The target was the lasso peptide biosynthesis B2 protein from an Acidobacteriota bacterium.

Target sequence: MKLTREDVVLIARMMPWRVVLPVAKRVIPLSTLVSVMALPRRFLERRPLREKRVASLAHRVSGLGARSPANCLERSLLAYRFLSEMGAGPRLVLGVRKQGATVEGHAWVEVDGRAMGEPAPQDLGYAPTTSFAASAPR

Starting minibinder: MEADVYLNDDGNFVVIIIDDDGDEYIFIVTQDGELLEATTDDVDAVFRINDDGNLVVIVFYDQGHRALVVWIEYNPDTDELEYIADEFEF

Predicted structure:
Amino acid sequence: MKLTREDVVLIARMMPWRVVLPVAKRVIPLSTLVSVMALPRRFLERRPLREKRVASLAHRVSGLGARSPANCLERSLLAYRFLSEMGAGPRLVLGVRKQGATVEGHAWVEVDGRAMGEPAPQDLGYAPTTSFAASAPR
Amino acid sequence: MEADVYLNDDGNFVVIIIDDDGDEYIFIVTQDGELLEATTDDVDAVFRINDDGNLVVIVFYDQGHRALVVWIEYNPDTDELEYIADEFEF
Repeated sequence: MKLTREDVVLIARMMPWRVVLPVAKRVIPLSTLVSVMALPRRFLERRPLREKRVASLAHRVSGLGARSPANCLERSLLAYRFLSEMGAGPRLVLGVRKQGATVEGHAWVEVDGRAMGEPAPQDLGYAPTTSFAASAPR
Repeated sequence: MEADVYLNDDGNFVVIIIDDDGDEYIFIVTQDGELLEATTDDVDAVFRINDDGNLVVIVFYDQGHRALVVWIEYNPDTDELEYIADEFEF
């Protein structure tokens, strides 16, 4: 994978949150955590290809050093943060699906109605339930 | 948290949720997913109809990090009601 200078700077900004998020999600109410993760918009113009790249990098960084697959909420929060900074207006979505006799939950980020950094979870049977939008003023 | 589900005489789902403290929450929901009645307004519950027409009830708790999911399947041809109640942590 070829990393640009912009990618390296972004990864460096993501790394503290990669370390903090597993703890923070256990002690901070979810709605508060989502609100804190949203960054003020830094870019005036949308960059759709860069937004896809940012989501991909967030997912890769979330998995670094993990003994198991990266937690879906943690990687979604990481993507949400840096997509919000880009003015992409990300939406963090929580969904559920039936798996035989059990239920599975999933978290993902949508930009312009499209899942970022992963195949559309609805195509895998997830029903969206709750969402949080980055562009809501408060 | 535990759940029980049955269909009442009006054709609406009665969803009973019992939390870990033993408190009961009762929701009456139409087959189209419309909430008709609830014993409380303070429970963070979501009612959705999935793409297959099944009612999915999600109750968020533990500061939003956990959910009880009740996935309801009703077969009007056989009048059979099945459901799965399971907890998930995000």

All structures and binding effects described here were computed, not measured.

## Mutant 1

H65Y greatly improved predicted binding and became the working design. In its binder loop, histidine had touched only target K25 and hydrogen-bonded to that residue's backbone. Tyrosine kept the K25 contact, reached P29, L30, L33 and L73, and bonded to the I28 backbone instead. Its larger ring probably covered this hydrophobic patch better.

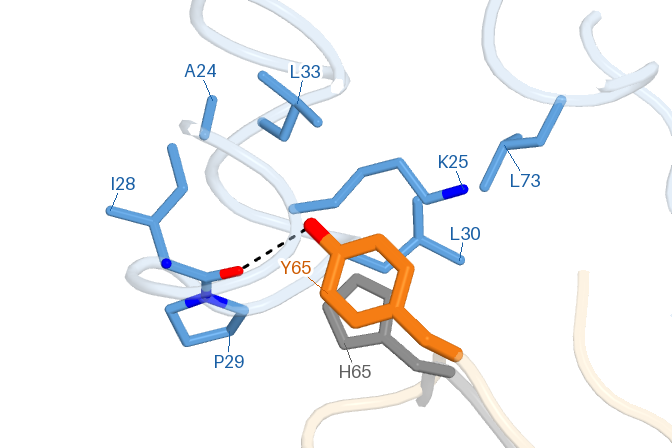
H65Y near target K25, I28, P29, L30, L33 and L73, with the old side chain gray, the new one orange and target residues blue. In every panel, a dashed line is a polar contact in that particular model; the text follows the consensus of the predictions, so the two can differ.

## Mutant 2

R48K left predicted binding essentially unchanged and was not kept. On binder strand 5, lysine still lay against target T129 but lost arginine's hydrogen bond to its backbone, suggesting that bond mattered little.

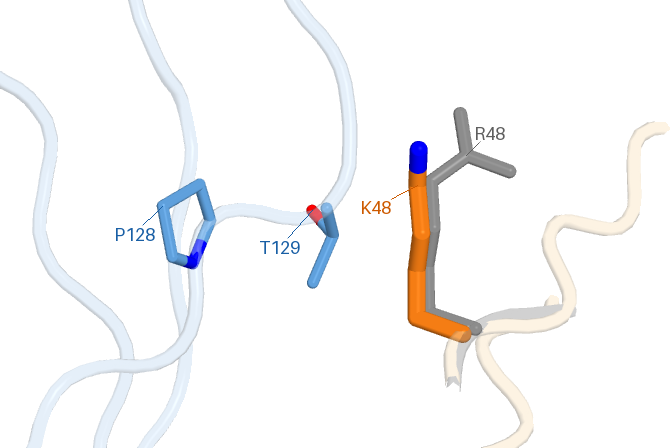
R48K beside target P128 and T129.

## Mutant 3

Y65H with D86E came out far behind in the prediction. Histidine bonded to the target backbone at K25 and I28 but gave up the hydrophobic patch. On binder strand 8, the longer glutamate stayed against target T102 and V103 without aspartate's bond to the V103 backbone. Either loss could have contributed.

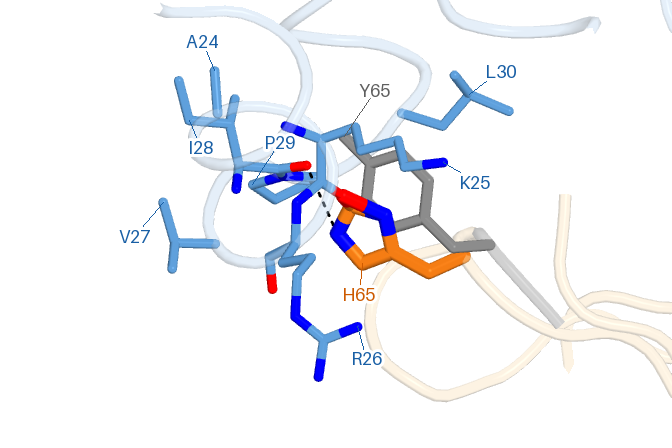
Y65H beside the target stretch from A24 to L30.

## Mutant 4

Q63E, I84T, D86N and F90H together made a much poorer predicted binder. The model could not place it reliably, so its contacts were unknown. The original residues had met target P29 and L30 from position 63, the K98–V103 stretch from 84 and 86, and L73, L94, G105 and H106 from 90. More polar residues at 84 and 90 may have weakened hydrophobic packing.

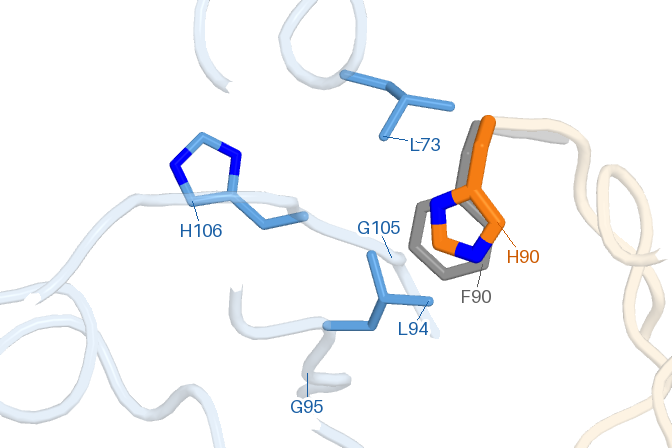
F90H near target L73, L94, G105 and H106.

## Mutant 5

With Y65N and F90L, predicted binding fell sharply, and again no dependable binding arrangement emerged. Both mutations removed aromatic rings that had contacted target K25 and L73, so the smaller replacements may have left that region poorly covered.

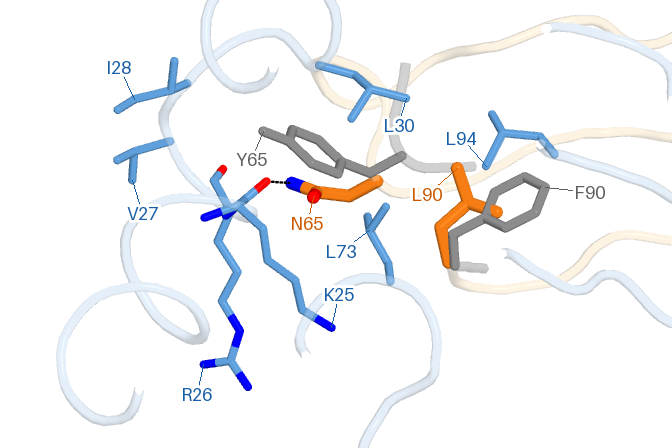
F90L and Y65N near target K25, L30, L73 and L94.

## Mutant 6

Y65K alone was a far poorer predicted binder. Lysine lay along target K25 and R26 and bonded to the R26 backbone, but missed the hydrophobic patch. A positive charge beside two basic residues was probably unhelpful too.

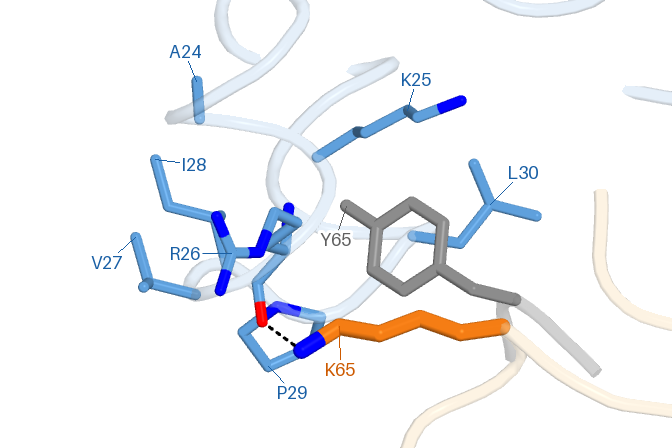
Y65K beside target K25, R26 and I28–L30.

## Mutant 7

The combination of Q63Y, Y65F, W71L and F90Q greatly reduced predicted binding. Its position on the target was too uncertain to interpret or to single out a cause. The mutations added bulk near target P29, removed the hydroxyl at binder position 65, and took away rings that had rested on target V96–K98 and on L73 and L94.

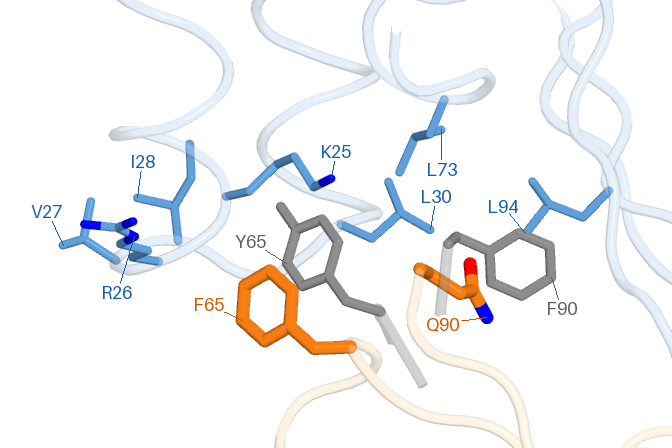
Y65F and F90Q, overlaid on the earlier design's pose, near target K25, L30, L73 and L94.

## Mutant 8

I84S plus D86Y came out behind in the prediction. Isoleucine had spanned target K98 and A101–V103, whereas serine only grazed K98. Tyrosine kept contact with T102 and V103 but lost the backbone hydrogen bond. Binder W71, E73 and F88 also shed contacts, suggesting that this side of the interface loosened.

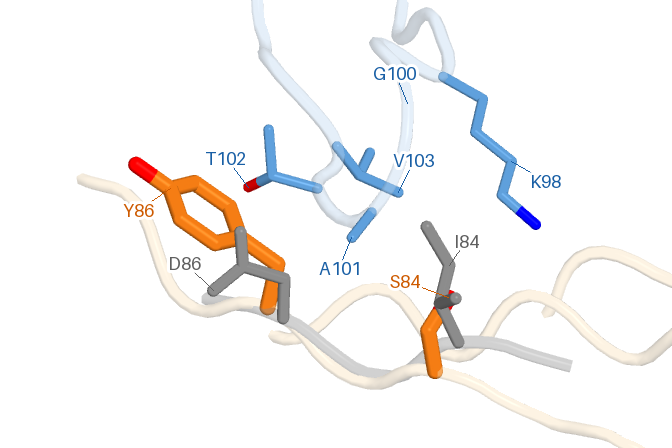
D86Y and I84S beside target K98 and G100–V103.

## Mutant 9

Predicted binding was strongly reduced by Y65T. Threonine touched only target K25, apparently too short to reach the leucines or the I28 backbone. Binder F90 also lost its backbone hydrogen bond to target K25.

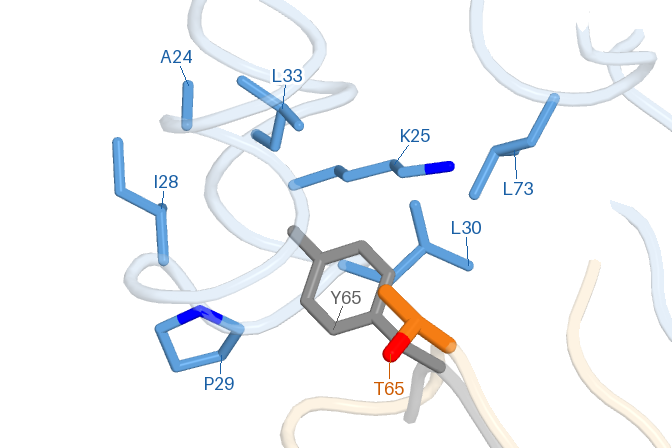
Y65T near target K25, I28, L30, L33 and L73.

## Mutant 10

R48I, I58M, V69E and F90I gave a poorer predicted binder. Binder I48 kept target T129 but not the hydrogen bond, while M58 added V96. Binder E69 bonded to the target G105 backbone, although it brought a charge against V96 and V103. Isoleucine at 90 retained target L73 and L94 but lost G105 and H106, and binder D86 let go of V103. The losses seemingly outweighed the gains.

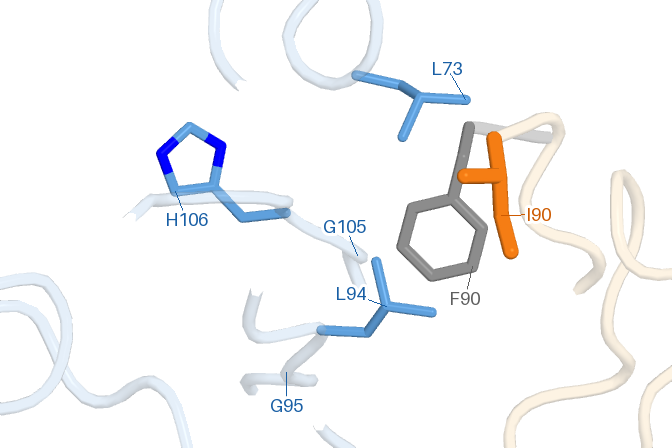
F90I near target L73, L94, G105 and H106.

## Mutant 11

F60Y with Q63N came out ahead in the prediction, and both entered the working design. On binder strand 6, tyrosine kept phenylalanine's contact with target L94 and added hydrogen bonds to T129 and T130. Asparagine preserved glutamine's P29 contact and its backbone pairing with L30. The hydroxyl meeting the threonines was a plausible explanation, though neither mutation was tested alone.

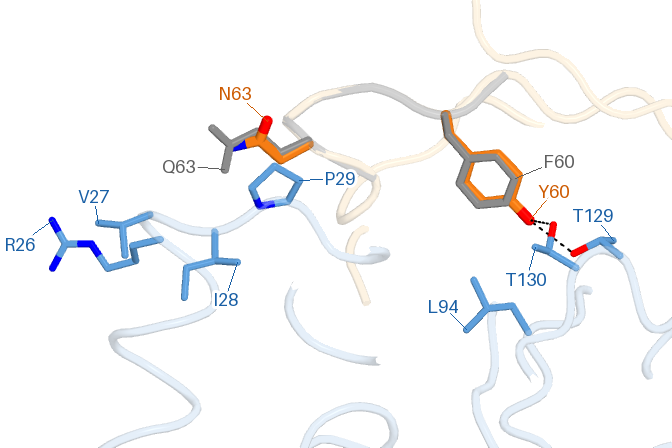
Q63N and F60Y near target P29, L94, T129 and T130.

## Mutant 12

L7I, Y60F, I84V and F88Q reduced predicted binding substantially. Binder position 7 had no lasting contact before or after. Phenylalanine at 60 lost the bonds to target T129 and T130, and the shorter valine at 84 lost V103. Glutamine at 88 traded hydrophobic contact with V96 and V103 for a bond to the G105 backbone. The individual effects could not be separated.

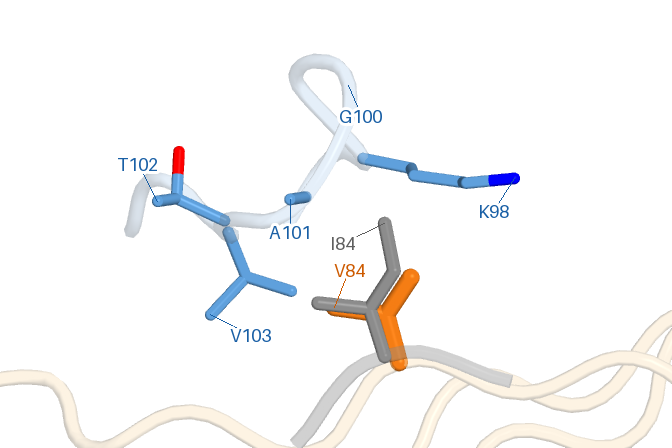
I84V beside target K98 and A101–V103.

## Mutant 13

Y65H, this time alone, was a poorer predicted binder. Histidine touched only target R26, abandoning the hydrophobic patch and the I28 bond. Binder N63 picked up I28 and a bond to the R26 backbone, which may have cushioned the loss.

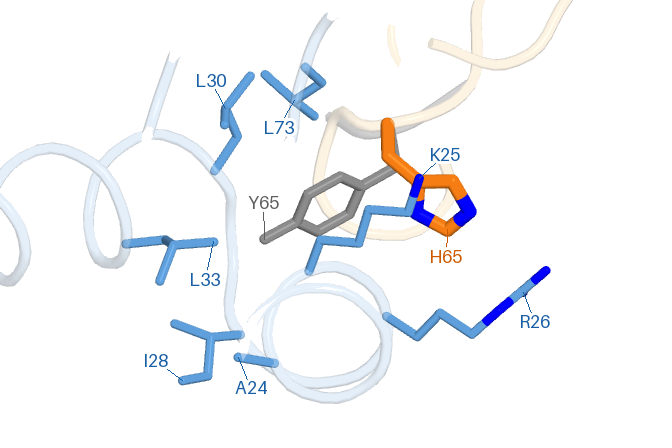
Y65H near target K25, R26, I28, L30 and L73.

## Mutant 14

Y60A together with F88E fell far behind in the prediction, leaving no trustworthy model of the complex. Alanine removed the ring and hydroxyl that had engaged target L94, T129 and T130. Glutamate replaced a ring lying across V96 and V103–G105, where it might have been repelled by target E104.

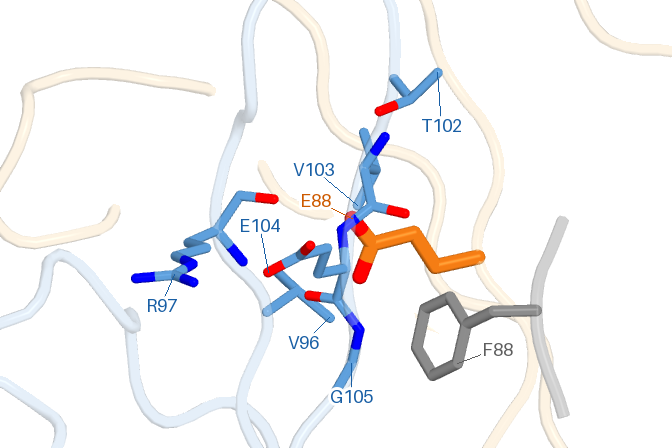
F88E, overlaid on the earlier design's pose, near target V96 and V103–G105.

## Mutant 15

Predicted binding dropped steeply with R48E and Y65F. Glutamate merely brushed target P128 and T129, without arginine's hydrogen bond. Phenylalanine kept only K25, losing both the I28 bond and the hydrophobic patch. Tyrosine's hydroxyl may have helped seat the ring, but the accompanying charge reversal clouded that reading.

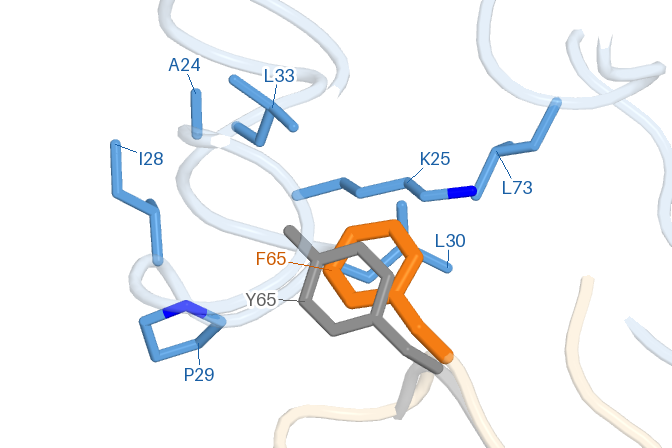
Y65F near target K25, I28, L30, L33 and L73.

## Mutant 16

Y60A paired with D86E reduced predicted binding. Alanine no longer reached target L94 or the threonines in any consistent way. Glutamate kept T102 but lost V103 and its backbone bond, again suggesting that aspartate's shorter reach fitted better.

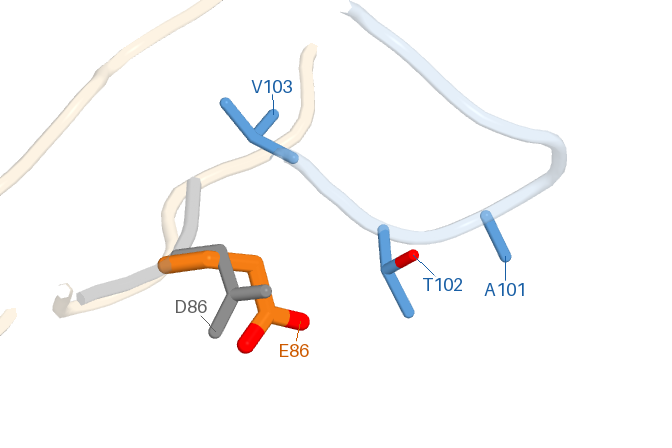
D86E beside target A101, T102 and V103.

## Mutant 17

V56I, Y65W, I84V and F88Q made a better predicted binder and were all kept. Binder I56 lightly touched target A127 and T129 as well as V96. Tryptophan lay against target K25 and R26, surrendering tyrosine's hydrophobic patch and I28 bond. Binder V84 and Q88 behaved as in mutant 12, losing V103 while Q88 bonded to the G105 backbone.

Elsewhere, binder I58 gained target V96, Y60 settled against T130, and N63 bonded to the R26 backbone. Tryptophan's broad ring might suit long basic side chains, but the contacts did not clearly explain the gain, and no single mutation could be credited.

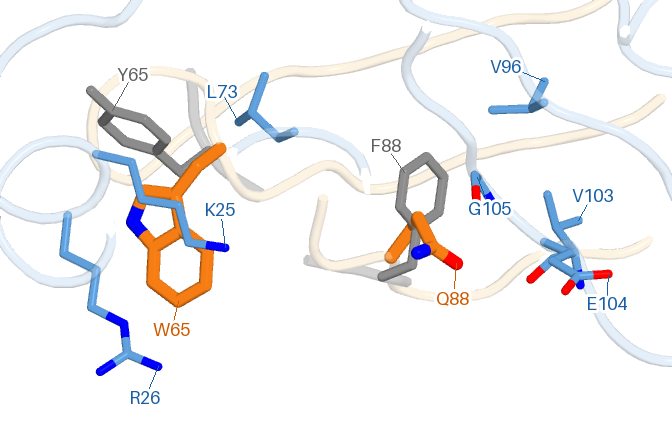
Y65W and F88Q near target K25, R26, V96, E104 and G105.

## What the predictions favored

Mutant 17 was the best design overall, far ahead of the start and with a confidently predicted interface. It carried V56I, F60Y, Q63N, H65W, I84V and F88Q.

Final minibinder: MEADVYLNDDGNFVVIIIDDDGDEYIFIVTQDGELLEATTDDVDAVFRINDDGNLIVIVYYDNGWRALVVWIEYNPDTDELEYVADEQEF

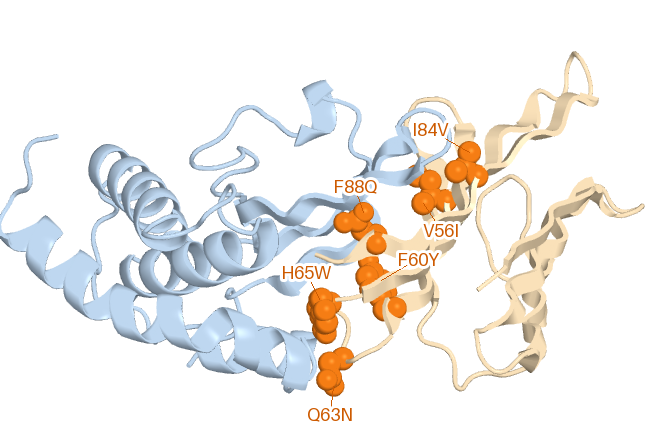
The final complex, with the target pale blue, the binder pale orange and side chains changed from the start as orange spheres.

The predictions favored a large aromatic with a hydrogen-bond donor at binder position 65, near target K25. Tyrosine had the most direct support, while tryptophan appeared in the best combination. They also favored tyrosine at 60, against target L94, T129 and T130, aspartate at 86, bonded to the V103 backbone, and phenylalanine at 90, against L73, L94 and H106. These preferences rested on combined mutations.

Around them, binder I58, V69, W71 and a branched hydrophobic residue at 84 covered the target's V96–T102 stretch and its neighbors. Binder E73 formed a salt bridge with target K98, and the backbone at 63 paired with L30. Position 48 accepted arginine or lysine, and 88 could hold phenylalanine or, in the final combination, glutamine.

The predictions argued against histidine, lysine or threonine at 65. Less decisively, they disfavored removing the hydroxyl or ring at 60, small polar residues at 84, replacing D86 or F90, and glutamate at 48, 69 or 88.